# Exploring a nanobody interface with YchJ

The target was the UPF0225 protein YchJ from Nitrosophilus labii, and the binder was a nanobody. All structures and outcomes here were computed, so every effect on binding is a prediction rather than a measurement.

Target sequence: MAPDALTLMKSRYCAYATGKVHYIIKTTHPDNSDYTEDTKRWKEDIALFCKNTDFLKLTVLQFIDGKEEAYVTFSAILSSGELKEKSRFLKKDGKWLYVDGEFN

Starting nanobody: QVQLVESGGGLVQAGDSLRVSCAGSGFFFSLFTMGWFRQAPGKEREFVASIVNYGITDYADSVRGRFTISRDNAESMMYLQMNSLKPEDTAVYYCAAKPAWGTLRFSEDNVHYWGQGTQVTVSS

Predicted complex (target, then binder):
């Protein structure tokens, strides 16, 4: 269980990079637009993304911590391009979970 | 800023073909699953077709076999070739984008960016 949203964000990046699909689903907040009870299809989709993408570099740009809500802005260099995201995290039952992001 | 701009709509006769296009800017196009939705007057916006950045496509049953989605990542363009058009295909066609990571399910509630739409009218 990640102690803060920054640690969660880094662990999710590593999970994508190493194909740890169950970790991605486990750490996704129910308010995320991809959230679904049909986790079999969701896992298969994430696995396809991981298989088709190389994760080259991660740079954390900003961390705005909070008690119940937090934000991490990062730049990730992927084989498909540069992802800049301001990710939003919420605490649910004492656990930080990824909710959504804004992209540049 | 992210922008999606559709073009190529128009008035055609039943049985005709038409190609609509979507130009993306303000983001790395290859990071996104792209798709088309459409909305007929008085109806909910509905999924038409999608294409992931590595080429997997999906189609609504109503258009399968008649419509072909494609993309050119180098030019940041997506296309919808619409053949054998029917009056029932009359709608505003919207370009849509969602991040490539996550589900391949493409529905109105998980679209991150929308275009303004292009009108396609098919007369009988």
């Amino acid at each position: 269980m990640a102690p803060d949203a920054l640690t969660l964000m880094k662990s999710r990046y590593c999970a994508y990079a190493t194909g740890k699909v169950h970790y991605i689903i486990k750490t996704t907040h129910p308010d995320n637009s991809d959230y679904t009870e049909d986790t079999k299809r969701w896992k298969e989709d994430i696995a396809l993304f991981c298989k088709n993408t190389d994760f080259l570099k991660l740079t954390v740009l900003q961390f705005i911590d909070g008690k119940e809500e937090a934000y991490v802005t990062f730049s990730a260099i992927l084989s498909s391009g540069e992802l800049k995201e301001k990710s939003r995290f919420l605490k649910k039952d004492g656990k930080w979970l990824y909710v959504d992001g804004e992209f540049n | 800023q992210v922008q999606l701009v559709e073009s190529g709509g128009g008035l055609v006769q039943a049985g005709d073909s038409l190609r609509v296009s979507c130009a993306g800017s303000g983001f790395f196009f290859s990071l996104f699953t792209m798709g088309w939705f459409r909305q007929a007057p008085g109806k909910e916006r509905e999924f038409v077709a999608s294409i992931v950045n590595y080429g997997i496509t999906d189609y609504a049953d109503s258009v399968r076999g008649r419509f072909t989605i494609s993309r050119d990542n180098a030019e940041s363009m997506m296309y919808l070739q619409m053949n054998s058009l029917k009056p029932e295909d009359t709608a505003v066609y919207y370009c849509a984008a969602k991040p490539a990571w996550g589900t391949l399910r493409f529905s109105e509630d998980n679209v991150h960016y929308w275009g303004q739409g292009t009108q396609v009218t098919v007369s009988s």

Residues are numbered sequentially along each chain, without an antibody scheme.

The nanobody started with all three binding loops on YchJ. CDR1 lay against the target's S80, E82 and L83, while CDR2 met the helix carrying L48 and N52. In CDR3, W101 nestled among the target's Y16, F49, L83 and F103, and K98 formed a salt bridge with target D34. Each round mutated the best design so far, called the parent.

## Round 1: L104G

With L104G, predicted association with YchJ was favored over the parent. The CDR3 leucine had rested against target D45 and hydrogen-bonded to it through the backbone. Glycine kept that bond without a side chain, perhaps relieving an awkward pairing of a greasy group with a charged one. The mutation was carried forward.

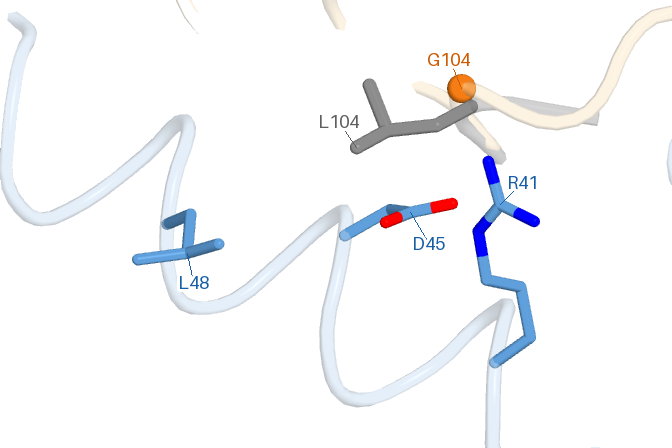
L104G beside target R41, D45 and L48, with the old side chain in gray, the new residue in orange and the target in blue. Here and below, any dashes link polar atoms that lie close in one sampled model; the text counts only contacts that most of the models share.

## Round 2: A100N

A100N yielded a much looser predicted binder and was dropped. Both residues touched target F49 from CDR3, but the binder's T103 and G104 lost their backbone hydrogen bonds to target D34 and D45. Binder R105 also came near the like charge of target R41. The larger, polar asparagine may have displaced the loop.

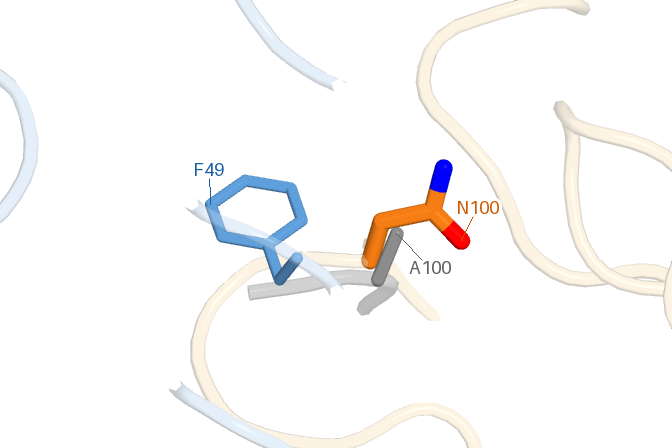
A100N beside target F49.

## Round 3: W101Y

The computed effect of W101Y on binding was positive. Tyrosine preserved tryptophan's contacts with target Y16, F49, L83 and F103, including the backbone hydrogen bond to Y16, and added hydrogen bonds to target E85 and Y98. This hydrophobic pocket with polar partners seemed to suit a ring tipped with a hydroxyl. W101Y joined the parent.

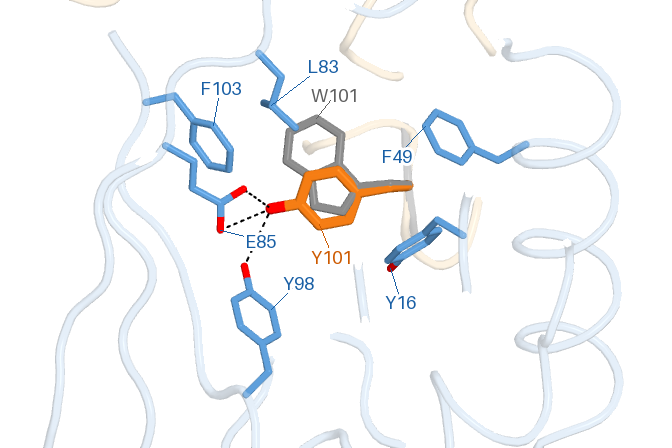
W101Y among target Y16, F49, L83, E85, Y98 and F103.

## Round 4: Y54F

For the nanobody carrying Y54F, modeled association was strongly disfavored relative to the parent. With or without its hydroxyl, this CDR2 ring lay against target L48 and N52, so the contacts did not explain the drop. The parent stayed unchanged.

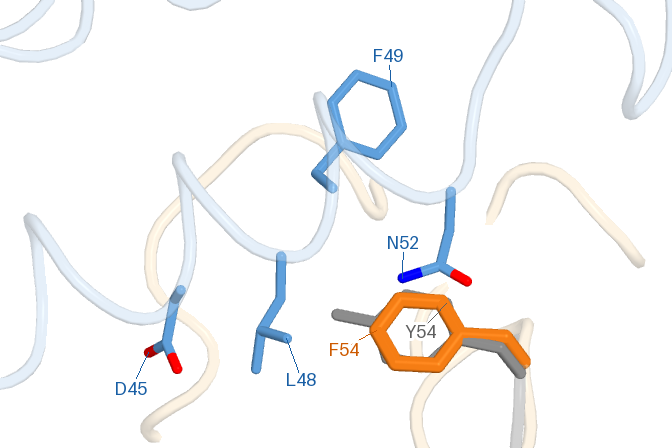
Y54F beside target D45, L48, F49 and N52.

## Round 5: K98L and R105D

Together, K98L and R105D gave a far weaker predicted binder, which could not be placed reliably on YchJ. In the parent's CDR3, K98 had paired with target D34 and R105 had leaned on target R41. Losing the salt bridge was a plausible cost, but this round could not separate the mutations. Neither was kept.

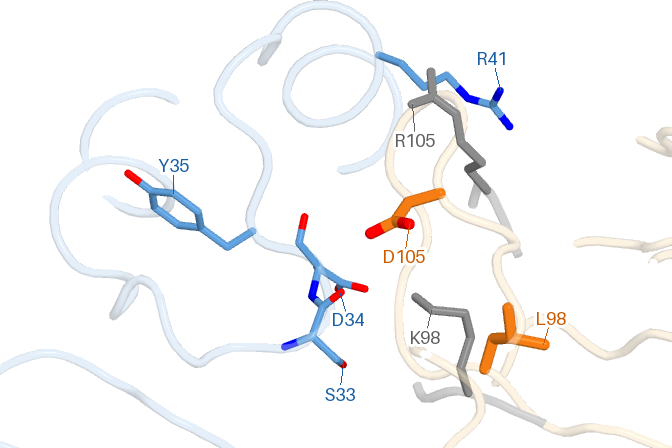
K98L and R105D laid onto the parent's pose, near target S33, D34, Y35 and R41.

## Round 6: Y54F and Y101P

The computed outcome of Y54F with Y101P was strongly negative, and the pair was discarded. No dependable binding arrangement emerged. Proline lacks the aromatic ring and hydroxyl that Y101 placed in the target's pocket, and it constrains the backbone. However, Y54F had already fared badly alone, so proline's share was uncertain.

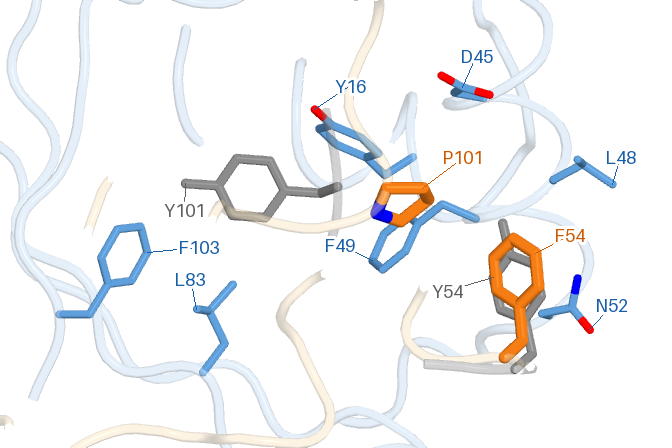
Y54F and Y101P laid onto the parent's pose, near target Y16, D45, L48, F49, N52, L83 and F103.

## Round 7: P99A

Predicted association was much less favorable with P99A. Alanine still touched target F103, as proline had, but farther along CDR3, T103 lost contact with target W42. Proline's rigidity may have helped hold the loop in shape, and it stayed.

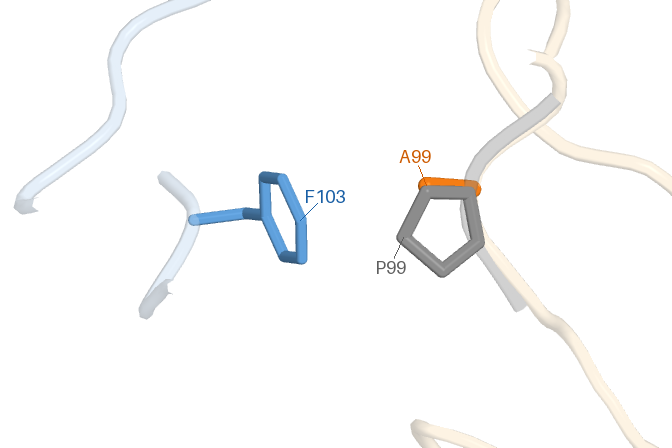
P99A beside target F103.

## Round 8: T103S

T103S produced a looser binder in the prediction and was set aside. Serine retained threonine's hydrogen bonds to target D34 and D45 and its packing against D34 and W42. The contacts showed no clear cause, though threonine's extra methyl group might have given CDR3 a snugger fit.

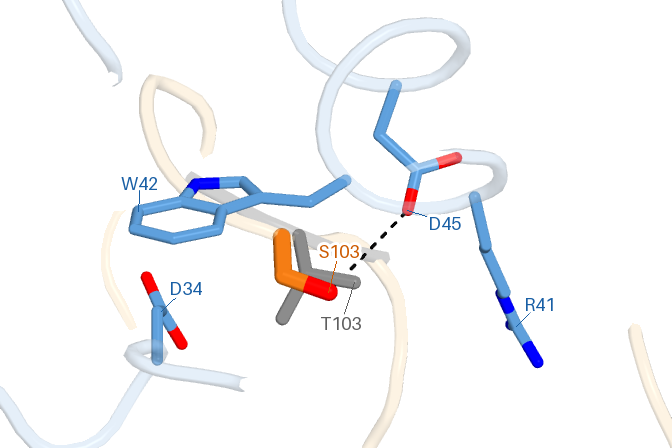
T103S among target D34, R41, W42 and D45.

## Round 9: F28T and Y54F

Against the parent, F28T with Y54F came out positive for computed binding, and both were carried forward. In CDR1, F28 had lain against target G81 and E82. Threonine stayed against G81 and hydrogen-bonded to the backbone of E82, while F54 kept the contacts with target L48 and N52.

Y54F alone had hurt this same parent, so F28T made the difference, possibly because a small hydroxyl-bearing residue suited the target strand's backbone. F28T was never tried alone, leaving open whether Y54F contributed.

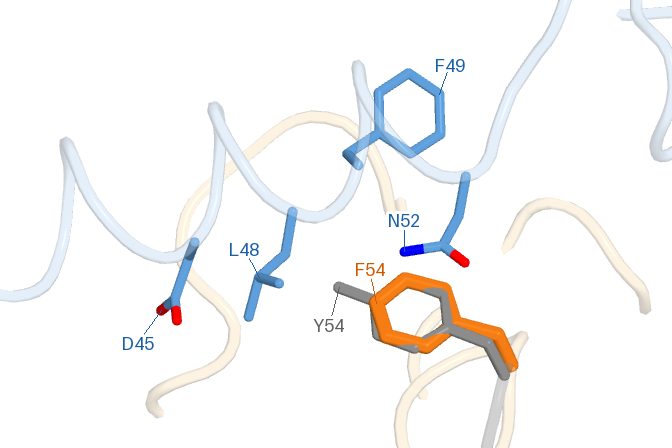
Y54F with target D45, L48, F49 and N52.

## Round 10: Y101F

With Y101F, modeled association fell far below the parent's. The nanobody adopted a different pose, with the ring out of its pocket and against target N52. Phenylalanine lacks only the hydroxyl, suggesting that the hydrogen bonds to target E85 and Y98 helped anchor CDR3. Tyrosine was retained.

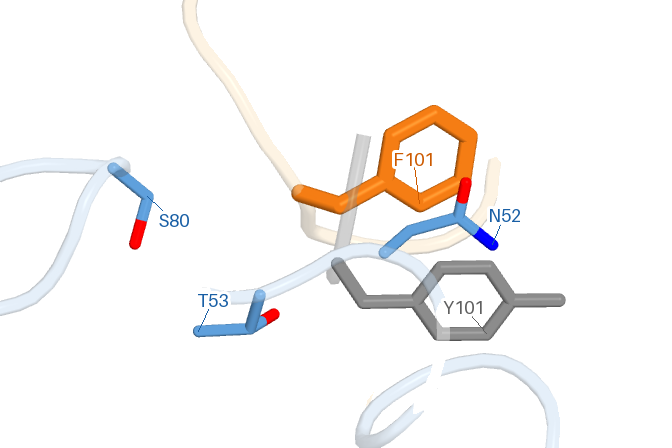
Y101F near target N52, T53 and S80, with the parent overlaid on the variant's pose.

## Round 11: A100Y

A100Y was predicted to loosen binding greatly and was not kept. Tyrosine maintained the contact with target F49 and added a hydrogen bond to the backbone of target D45. Meanwhile, binder L31 parted from target E82, and binder T103 from target W42. Making room for the ring apparently cost more than the bond returned.

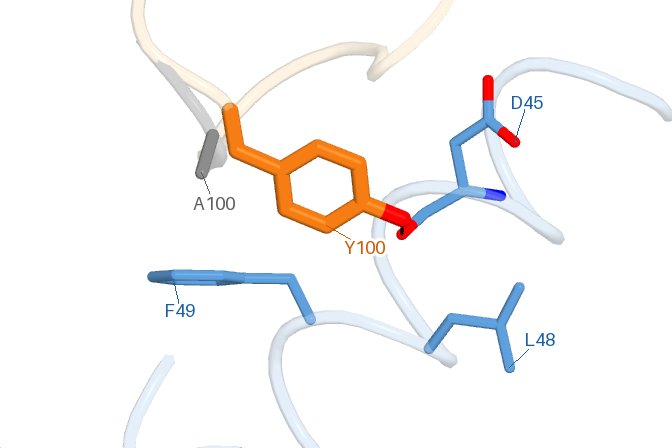
A100Y beside target D45, L48 and F49.

## Round 12: R105D

On its own, R105D had a strongly negative computed effect and was rejected. An acid might have seemed a natural partner for target R41, but the nanobody changed pose and aspartate found no lasting contact. Arginine's long side chain may have supplied packing against R41 that the short aspartate could not.

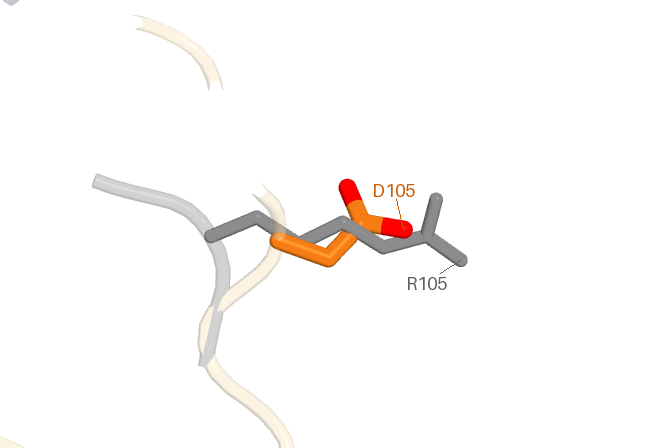
R105D with the parent overlaid on the variant's pose and no target residue drawn.

## Round 13: R105Y

For the nanobody carrying R105Y, predicted association was about on par with the parent. Tyrosine rested against target R41 just as arginine had, suggesting that a large contact surface mattered more here than positive charge. The parent kept R105.

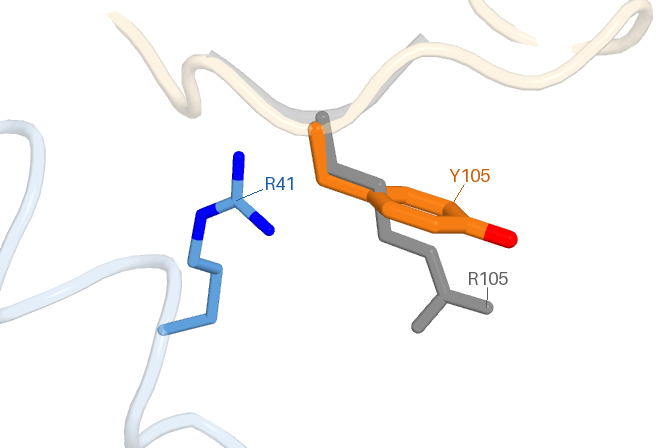
R105Y beside target R41.

## Round 14: N110D and Y113P

N110D with Y113P yielded a much looser modeled binder, and neither was kept. In the parent's CDR3, N110 had touched target S33, while Y113 lay against target F103 and hydrogen-bonded to its backbone. The variant sat differently, with neither position consistently reaching YchJ. The added charge, the proline or both could have been responsible.

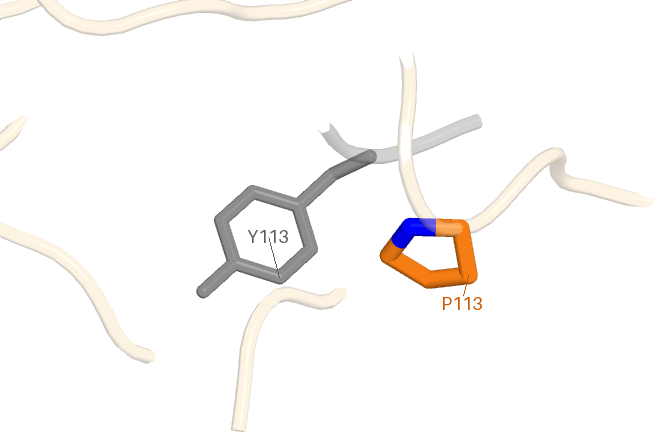
Y113P with the parent overlaid on the variant's pose and no target residue drawn.

## Round 15: Y101Q and G102N

The computed result for Y101Q with G102N was negative, and the pair was dropped. As the pose shifted, Q101 left the pocket and only grazed target N52, S79 and S80. Position 102 moved from brushing target D34, D45 and I46 to resting on S79, and binder T28 lost its bond to target E82. Removing the anchoring ring was a plausible cause, though neither mutation was isolated.

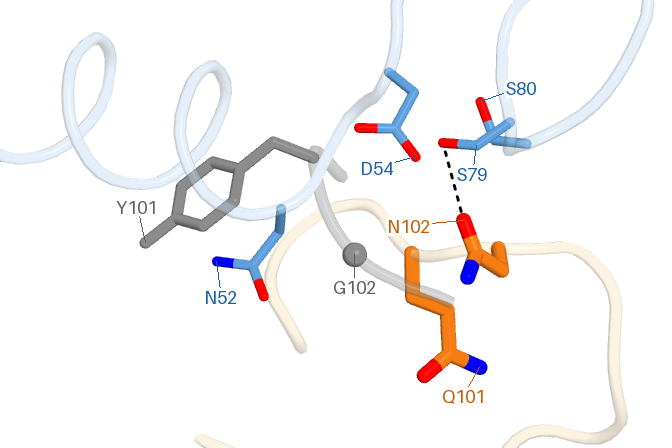
Y101Q and G102N near target N52, D54, S79 and S80, with the parent overlaid on the variant's pose.

## Round 16: Y113W

Predicted association was heavily disfavored with Y113W, so tyrosine stayed. The packing and hydrogen bond at target F103 disappeared, and in a different pose tryptophan merely skimmed target R41. The bulkier ring probably could not reproduce tyrosine's fit.

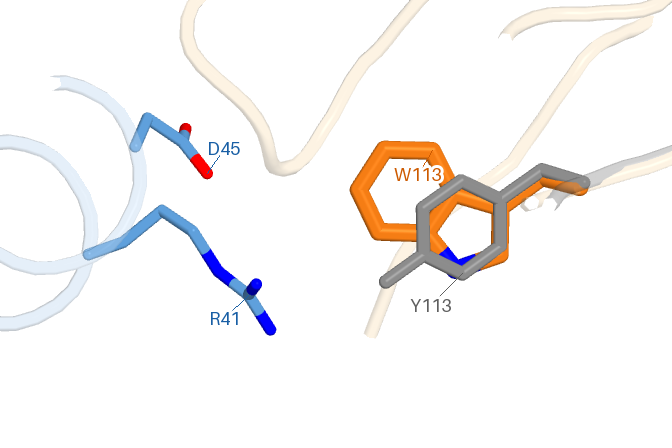
Y113W near target R41 and D45, with the parent overlaid on the variant's pose.

## Round 17: A100T

A100T gave a weaker predicted binder and was discarded. Threonine still met target F49, but the backbone hydrogen bond to target Y16 passed from binder Y101 to G102, and binder T103 lost touch with target W42. As with asparagine and tyrosine, extra bulk here seemed to disturb the neighboring loop.

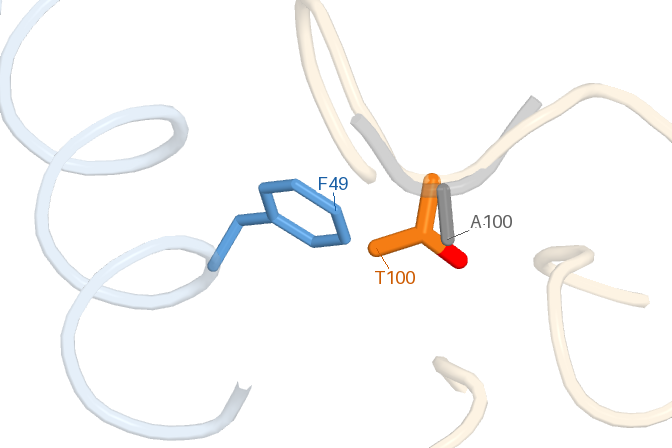
A100T beside target F49.

## Round 18: G26E and Y113F

G26E with Y113F was strongly negative for computed binding, and neither was adopted. CDR1's G26 had brushed target N104, and Y113 had engaged target F103. In the shifted pose, both new residues only glanced off target R41. Losing Y113's hydroxyl may have mattered, but so may replacing a flexible glycine with an acid.

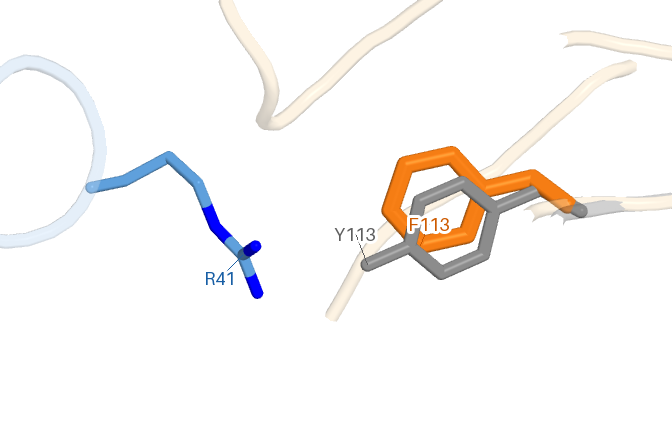
Y113F near target R41, with the parent overlaid on the variant's pose.

## Round 19: F54I and G102T

With F54I and G102T, modeled association was less favorable, and the parent stood. Isoleucine preserved the contacts with target L48 and N52, threonine stayed at the fringe of target D34 and D45, and binder N110 gained a hydrogen bond to D34. These contacts neither explained the decline nor singled out a mutation.

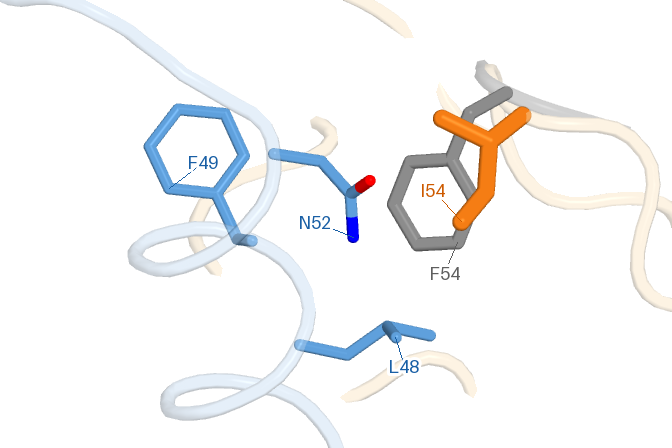
F54I beside target L48, F49 and N52.

## The resulting design

The best design came from round 9 and carried F28T, Y54F, W101Y and L104G. It was predicted to bind far better than the starting nanobody, with a confidently modeled interface.

Final nanobody: QVQLVESGGGLVQAGDSLRVSCAGSGFTFSLFTMGWFRQAPGKEREFVASIVNFGITDYADSVRGRFTISRDNAESMMYLQMNSLKPEDTAVYYCAAKPAYGTGRFSEDNVHYWGQGTQVTVSS

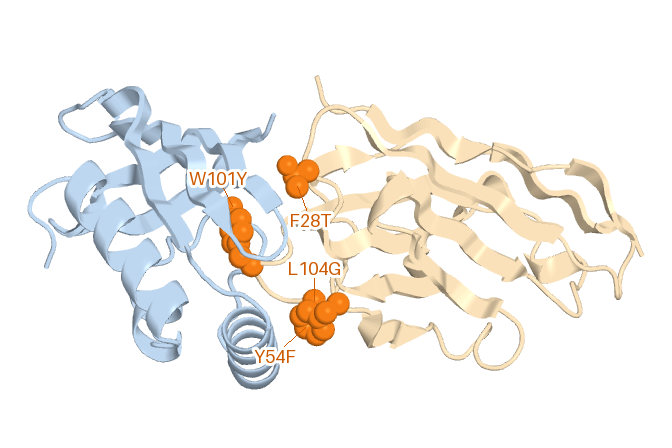
The final complex, with YchJ in pale blue, the nanobody in pale orange and side chains that differ from the start as orange spheres.

## What YchJ wants from a binder

The predictions favored tyrosine at binder position 101, with its ring among target Y16, F49, L83 and F103 and hydrogen bonds to E85 and Y98. Around it they preferred a rigid P99, a small A100, threonine at 103 and glycine at 104. Position 105 accepted either arginine or tyrosine against target R41.

The favored design also kept binder Y113 against target F103 and binder K98 paired with target D34, although K98 was never changed alone. In CDR1, threonine at 28 bonded to the target's backbone and was preferred when F54 was present. The best residue at 54 remained unsettled.

The predictions argued against enlarging A100, replacing P99 with alanine, putting aspartate at 105, or giving up either Y101 or Y113. Even swaps to another aromatic residue at those tyrosines changed how the whole nanobody sat on its target.